# An antibody Fv against a Mut7-C RNase domain

The surface this antibody covered was made mostly of loops, mixing prolines and aliphatic side chains with charged groups and a tyrosine. It belonged to a Mut7-C RNase domain-containing protein from a bacterial candidate phylum. All structures and outcomes here were computed, and none was checked by experiment.

Target: MRFIADGMLGGLGRVLRMLGIDCSHFSGPAVQLLLIAKRENRIILTRNTRLKGRKGVIFISSQRIIDQLKELNQNCDIKKLIRPLTRCLICNVEIVPIDKEAVKERIPYYTYLHFDEFYTCPSCHRIYWNGSHRKGMEERVQSYLDALT

Starting Fv: VH: EVQLQESGPSLVKPSQTLSLTCSVTGDSIKNKFWSWIRKFPGNKLEYMGYIRSFGYATYHPSLKSRISITRDTSKNQYYLQLNSVTTEDTATYYCASKGVSVWGAGTTVTVSS VL: DIVLTQSPATLSVTPGDSVSLSCRASQSISKNLHWYQQKSHESPRLLIKYASHLMSGIPSRFSGSGSGTDFTLSINSVETEDFGMYFCQQNGRLPFTFGGGTKLEIK

This is the structural model for those sequences.
Amino acid sequence: MRFIADGMLGGLGRVLRMLGIDCSHFSGPAVQLLLIAKRENRIILTRNTRLKGRKGVIFISSQRIIDQLKELNQNCDIKKLIRPLTRCLICNVEIVPIDKEAVKERIPYYTYLHFDEFYTCPSCHRIYWNGSHRKGMEERVQSYLDALT
Amino acid sequence: EVQLQESGPSLVKPSQTLSLTCSVTGDSIKNKFWSWIRKFPGNKLEYMGYIRSFGYATYHPSLKSRISITRDTSKNQYYLQLNSVTTEDTATYYCASKGVSVWGAGTTVTVSS
Amino acid sequence: DIVLTQSPATLSVTPGDSVSLSCRASQSISKNLHWYQQKSHESPRLLIKYASHLMSGIPSRFSGSGSGTDFTLSINSVETEDFGMYFCQQNGRLPFTFGGGTKLEIK
């Protein structure tokens, strides 16, 4: 089950990617959004009332991210899709393992000394490790998980 | 230094579940990724999937409906479960660490009635 | 899926010969290509990581080159211990895939 968020739901899209859920983003005309979603077999997430009730569209009325997640989960069970911190936040692709020595010159020396598990985005080549996210990211992910029980 | 050893049945009947264990010594499995790979008759290798820190697994798309990779960090073991096997699942199964490039000895599993 | 095509399938040589084994990827994988050796009744052994990085403990007669789609494993002056199967493997895109292998055998 894969999603595409419109320009009104960019924040939700990013949070879904933090949770490891495949959610692309498209900020443009609705007709093109519909074409992309059909071509890629994606469920549209939108606040656009003109798309409400269409097949393959989930209308999200809530404004706060936690409430948007609850609303989405009521429409489809997203909990079984959750694999936190396994997906590139930018490119929406699964990150792949990469050897520590292959990335030594691209990470802080402290990170090289203290971490052994590294991943890269195959599209943008950004490097990920435990602690590569913003401060409090693990707590934020846990709060999202708690909200869905 | 790091050693991996597969264990499990050598014979499984069609439609049953294949279950294998990889025992790891010389390193902790907790903060690294660990793989299952199989080699078919005729020397064709398939990368079945891996498990990473926090217990999340990634699977080959062709196996995704019937494969499960799990771990037990207290035993320093990780596991392969392959449901609904057929004779086409006859292979030598390896556990492996890609980060340290170490493979287990391999275990041959035959699927036959 | 990225298809890795290895050629030749079998390479028959005399000890002392120098050889090259080819691995061709169906799409660019940059340098995300690794070479393994597997002798009879043994586990695979990593020879070369990331196209050209020779692993510690592997003889200097082994070398790797290439980037993108075309990769080569070279063995200068094959020794009797070098006979066996050689596989390439890519980790640039999921799913990770292996080549079909090249058997290096004594002529």

HC and LC denote the binder's heavy and light chains, numbered sequentially along each chain rather than by an antibody convention. Each trial was compared with the working design, the best up to that point.

## Trial 1

With HC R52S+Y56R, predicted affinity fell sharply. In CDR-H2, R52 had formed a salt bridge with target E117, hydrogen-bonded to target Y119 and leaned on target T86, while Y56 had covered target R83 and P84. The variant could not be placed reliably. An arginine beside target R83 may have been repelled, but the two edits could not be separated. Both were discarded.

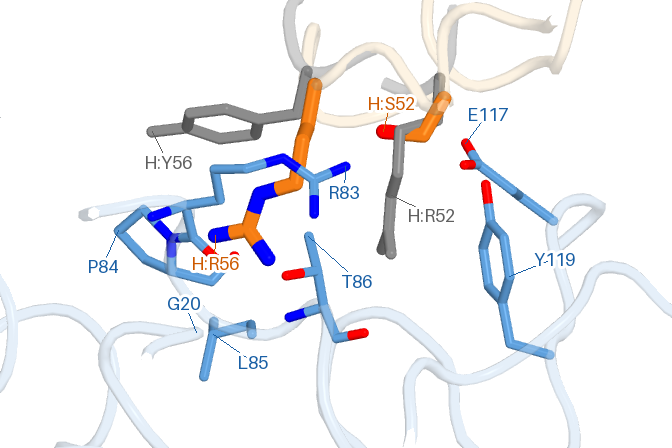
HC R52S+Y56R, laid onto the earlier design's pose near target R83, P84, E117 and Y119, with old side chains gray, new ones orange and target residues blue. Throughout, dashed lines are the polar contacts of just the one model drawn; the description keeps to bonds found in a majority of the models.

## Trial 2

HC F33L+T58Y left predicted affinity about level. Leucine in CDR-H1 met target P97 as phenylalanine had. In CDR-H2, tyrosine lost the threonine's hydrogen bonds to target R83 and E94 and found no lasting partner. HC R52 gained a bond to the backbone of target P84, perhaps in compensation. The working design stayed unchanged.

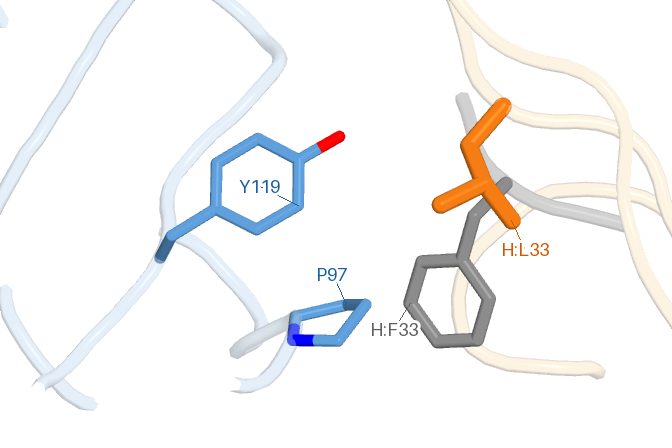
HC F33L beside target P97 and Y119.

## Trial 3

HC A57T+LC L94Y made the Fv much less likely to bind, by the model. HC A57 had bonded to target R83 through its backbone, and LC L94, in CDR-L3, had rested against target E94 and V96. No dependable pose emerged. Either larger side chain might have crowded its site, and neither was kept.

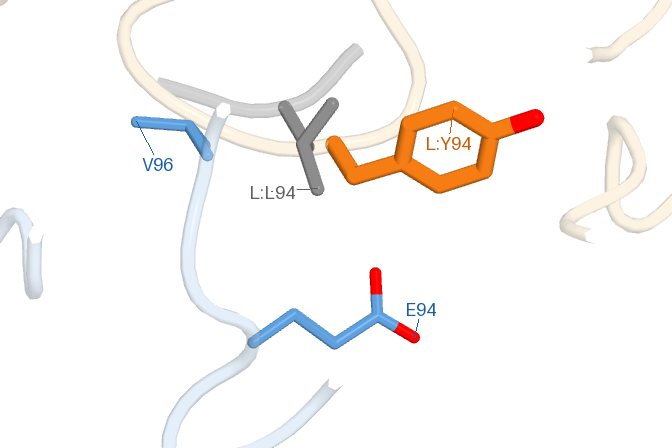
LC L94Y beside target E94 and V96.

## Trial 4

Predicted binding was weaker with HC N31R+F33I+LC Y50R. HC R31 only skimmed the target, while HC I33 reached target E117 and Y119 as well as P97. In CDR-L2, arginine gave up the tyrosine's hydrogen bond to the backbone of target D99 and lay against target E101 and A102, forming no salt bridge. HC T58 also lost its hydrogen bonds. These polar losses may have outweighed the added packing, and the edits were dropped.

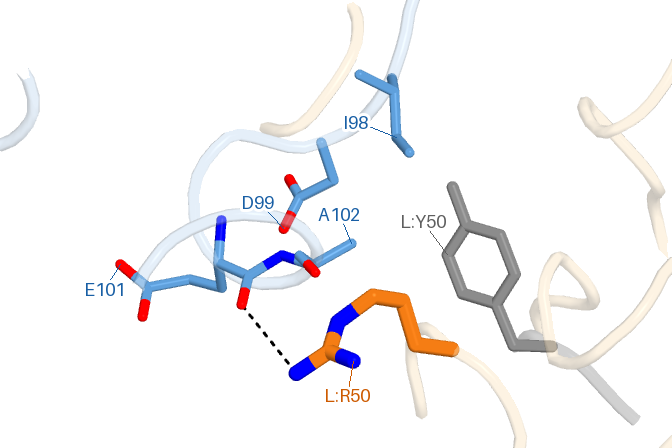
LC Y50R among target I98, D99, E101 and A102.

## Trial 5

LC Y50I+G92L lowered predicted affinity greatly. Y50 had contacted target D99 and A102, and G92, in CDR-L3, had just brushed target P122. The variant's position was too uncertain to assign contacts. Branched isoleucine may have fitted poorly, or the loop may have needed glycine's flexibility. The pair was set aside.

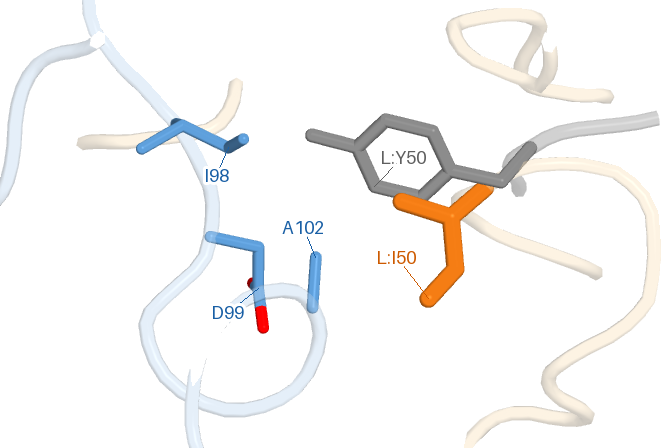
LC Y50I near target I98, D99 and A102.

## Trial 6

Predicted affinity rose with HC R52Q+G99V. Glutamine surrendered the arginine's contacts, including the salt bridge to target E117, and hydrogen-bonded to the backbone of target P84. That bridge was evidently dispensable. In CDR-H3, valine settled against target I98 and D99, where glycine had offered almost nothing. HC F54 also gained target P84 and L85, and HC K32 met target D116. Broader packing plausibly contributed, and both edits entered the working design.

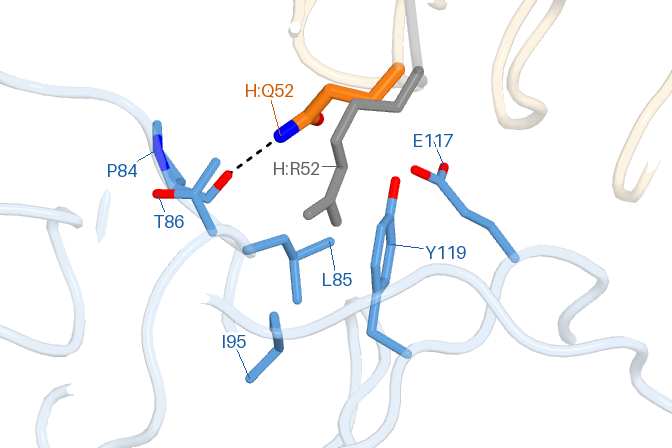
HC R52Q among target P84, T86, E117 and Y119.

## Trial 7

HC F54L+LC N32A+N91Q gave stronger predicted binding. HC L54, in CDR-H2, kept the ring's contacts with target P84, L85 and E138 but released N130. LC position 32, in CDR-L1, had no lasting contact before or after. In CDR-L3, asparagine had only grazed target V96 and P97, whereas glutamine hydrogen-bonded to the P97 backbone. Its longer reach offered a likely explanation, though no edit was isolated. All three were carried forward.

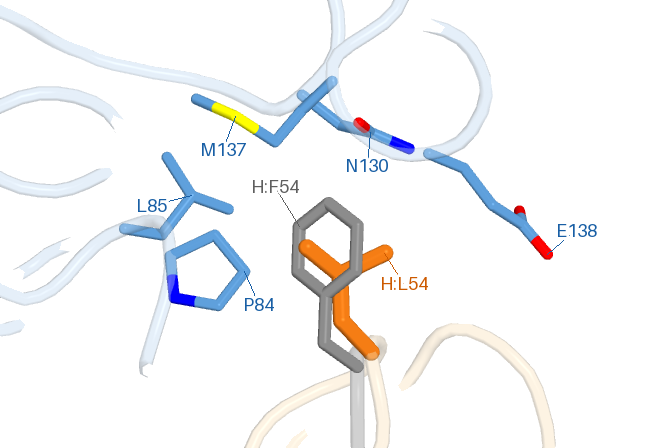
HC F54L beside target P84, L85, N130 and E138.

## Trial 8

Predicted affinity was far lower for LC Y50W+F96W. W50 lay against target I98 and A102 but lost the bond to the D99 backbone. W96, in CDR-L3, kept target P97 and lost V96. The indole rings may have been too bulky for this stretch, and a new bond from HC K98 to the backbone of target D116 did not rescue the variant. It was rejected.

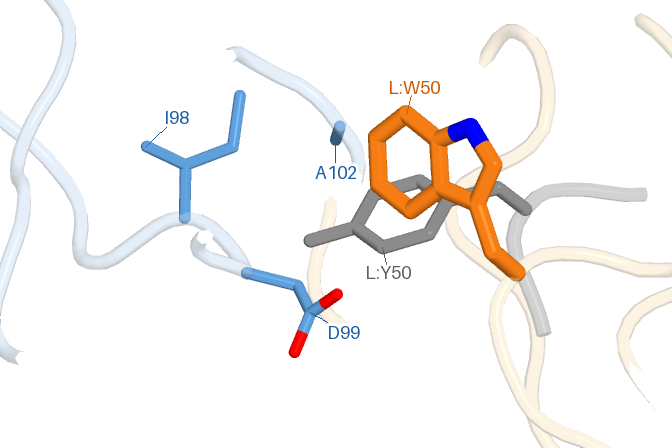
LC Y50W beside target I98, D99 and A102.

## Trial 9

With HC N31K+LC F96L, the Fv was more likely to bind, by the model. HC K31, like the asparagine, scarcely reached target E117. LC L96 retained only a faint touch on target V96, where phenylalanine had pressed against V96 and P97. Elsewhere, HC K32 regained target D116 and HC V99 engaged target D99. The edited residues' own contacts did not explain the gain. Both edits joined the working design.

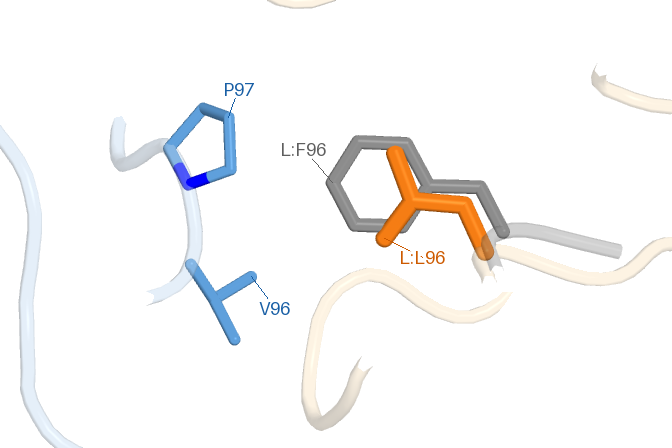
LC F96L near target V96 and P97.

## Trial 10

LC Q91R+R93N+L94S weakened predicted binding severely. Within CDR-L3, R91 lost the glutamine's bond to the backbone of target P97, while N93 met target P122 as arginine had. S94 replaced nonpolar contact with target E94 by a hydrogen bond. The lost backbone bond and the lost leucine were both plausible causes. The set was not adopted.

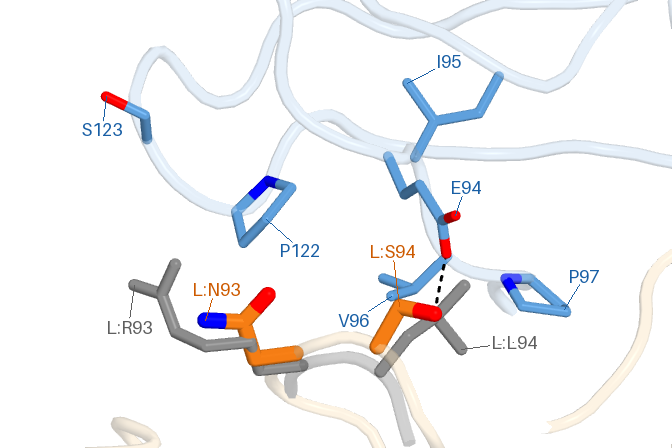
LC R93N+L94S near target E94, V96, P97 and P122.

## Trial 11

A steep fall in predicted affinity followed HC Y50V+L54F. In CDR-H2, valine no longer reached target P97, against which the tyrosine had rested. The restored F54 touched more of the target than leucine, including M137, while HC T58 lost its bond to target R83. Since earlier working designs had carried F54, uncovering the proline seemed the likelier cause. Neither edit was retained.

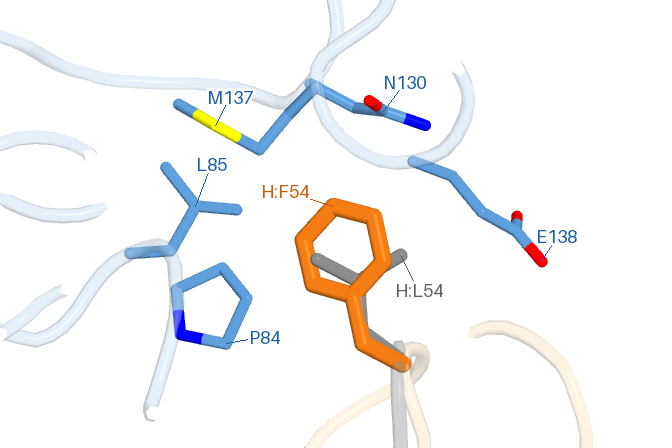
HC L54F among target P84, L85, N130, M137 and E138.

## Trial 12

Predicted binding was much weaker with HC K31Y+LC L94G. HC position 31 remained at the fringe of target E117. LC G94 lost the leucine's contact with target E94 and hardly reached V96. Alongside the tyrosine and serine variants, this suggested a need for a medium-sized nonpolar side chain, although each came with other edits. The working design stood.

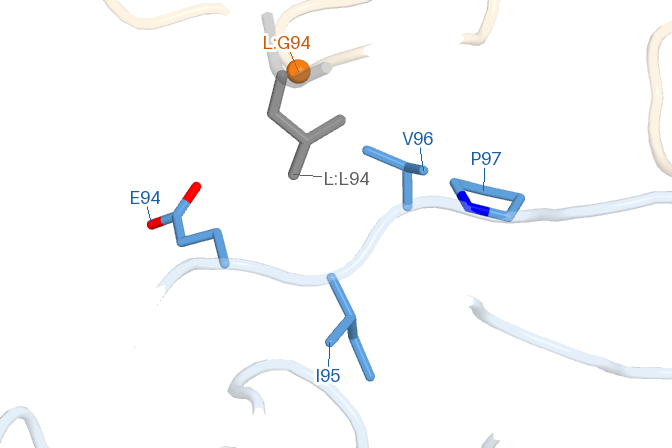
LC L94G near target E94 and V96.

## Trial 13

HC F33L+V99L produced no clear change in predicted affinity. L33 held target P97 and exchanged E117 for Y119. L99 added target P97 to the valine's contacts with I98 and D99, while HC K32 lost target D116. Both sites appeared to tolerate leucine, but the edits were not carried forward.

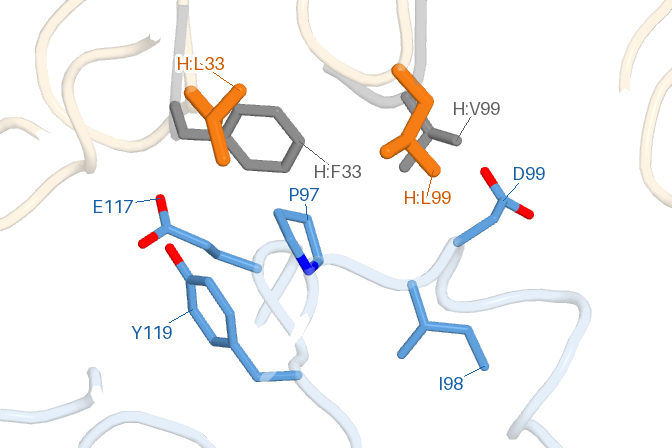
HC F33L+V99L around target P97, I98, D99, E117 and Y119.

## Trial 14

Predicted affinity was higher with LC Y50A+R93N. Alanine gave up the bond to the backbone of target D99 and sat against target E101 and A102. N93 preserved the contact with target P122. LC A32 now met target I98, LC K49 lay against target D99, and HC F33 gained target Y119. A small residue at LC 50 may have let its neighbours approach in a way that arginine, isoleucine and tryptophan had not, though N93 could also have contributed. Both edits were kept.

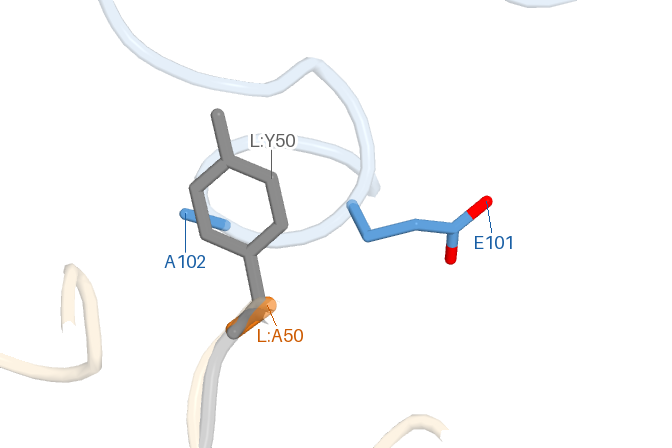
LC Y50A beside target E101 and A102, with the old binder laid onto the new pose.

## Trial 15

HC S53L+A57D sent predicted affinity down sharply. In CDR-H2, S53 had hydrogen-bonded to target E117 through both backbone and side chain. Leucine lost that hold and only brushed target Y119 and N130. D57 kept the backbone bond to target R83 without adding a salt bridge, and HC Q52 lost its bond to target P84. Removing the serine probably loosened the loop's grip. Both edits were discarded.

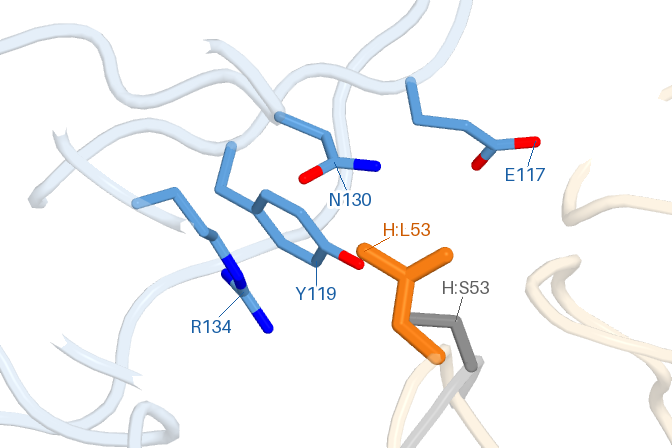
HC S53L near target E117, Y119 and N130.

## The final design

The best design was that of trial 14, carrying HC N31K+R52Q+F54L+G99V and LC N32A+Y50A+N91Q+R93N+F96L. Its predicted binding was far stronger than that of the starting Fv, and its interface was modelled with confidence.

Final Fv: VH: EVQLQESGPSLVKPSQTLSLTCSVTGDSIKKKFWSWIRKFPGNKLEYMGYIQSLGYATYHPSLKSRISITRDTSKNQYYLQLNSVTTEDTATYYCASKVVSVWGAGTTVTVSS VL: DIVLTQSPATLSVTPGDSVSLSCRASQSISKALHWYQQKSHESPRLLIKAASHLMSGIPSRFSGSGSGTDFTLSINSVETEDFGMYFCQQQGNLPLTFGGGTKLEIK

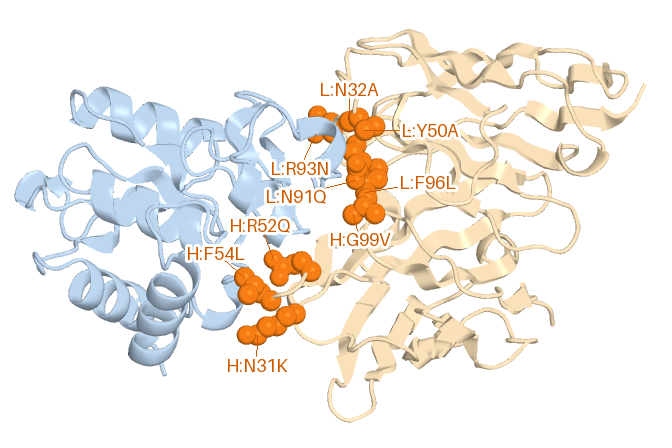
The final complex, with the target pale blue, the binder pale orange and side chains that differ from the start as orange spheres.

## What the target wants from a binder

The predictions favored nonpolar cover along target V96 to I98: an aromatic ring at HC 50, phenylalanine or leucine at HC 33, and leucine at LC 94. They also favored neutral hydrogen-bonding side chains, with HC Q52 and LC Q91 reaching the target backbone at P84 and P97, and HC S53 holding target E117. HC L54, Y56 and A57 covered target R83 to L85. Near target D99 to A102, the preferred combination was valine or leucine at HC 99, alanine at LC 50, and LC K49 forming a salt bridge to D99.

The predictions disfavored tryptophan at LC 50 and 96, replacing LC L94 or HC S53, shortening HC Y50 and enlarging HC A57. Every variant that introduced an arginine also fared worse, despite the target's acidic residues. Because edits always came in groups, these preferences remained inferences about individual positions.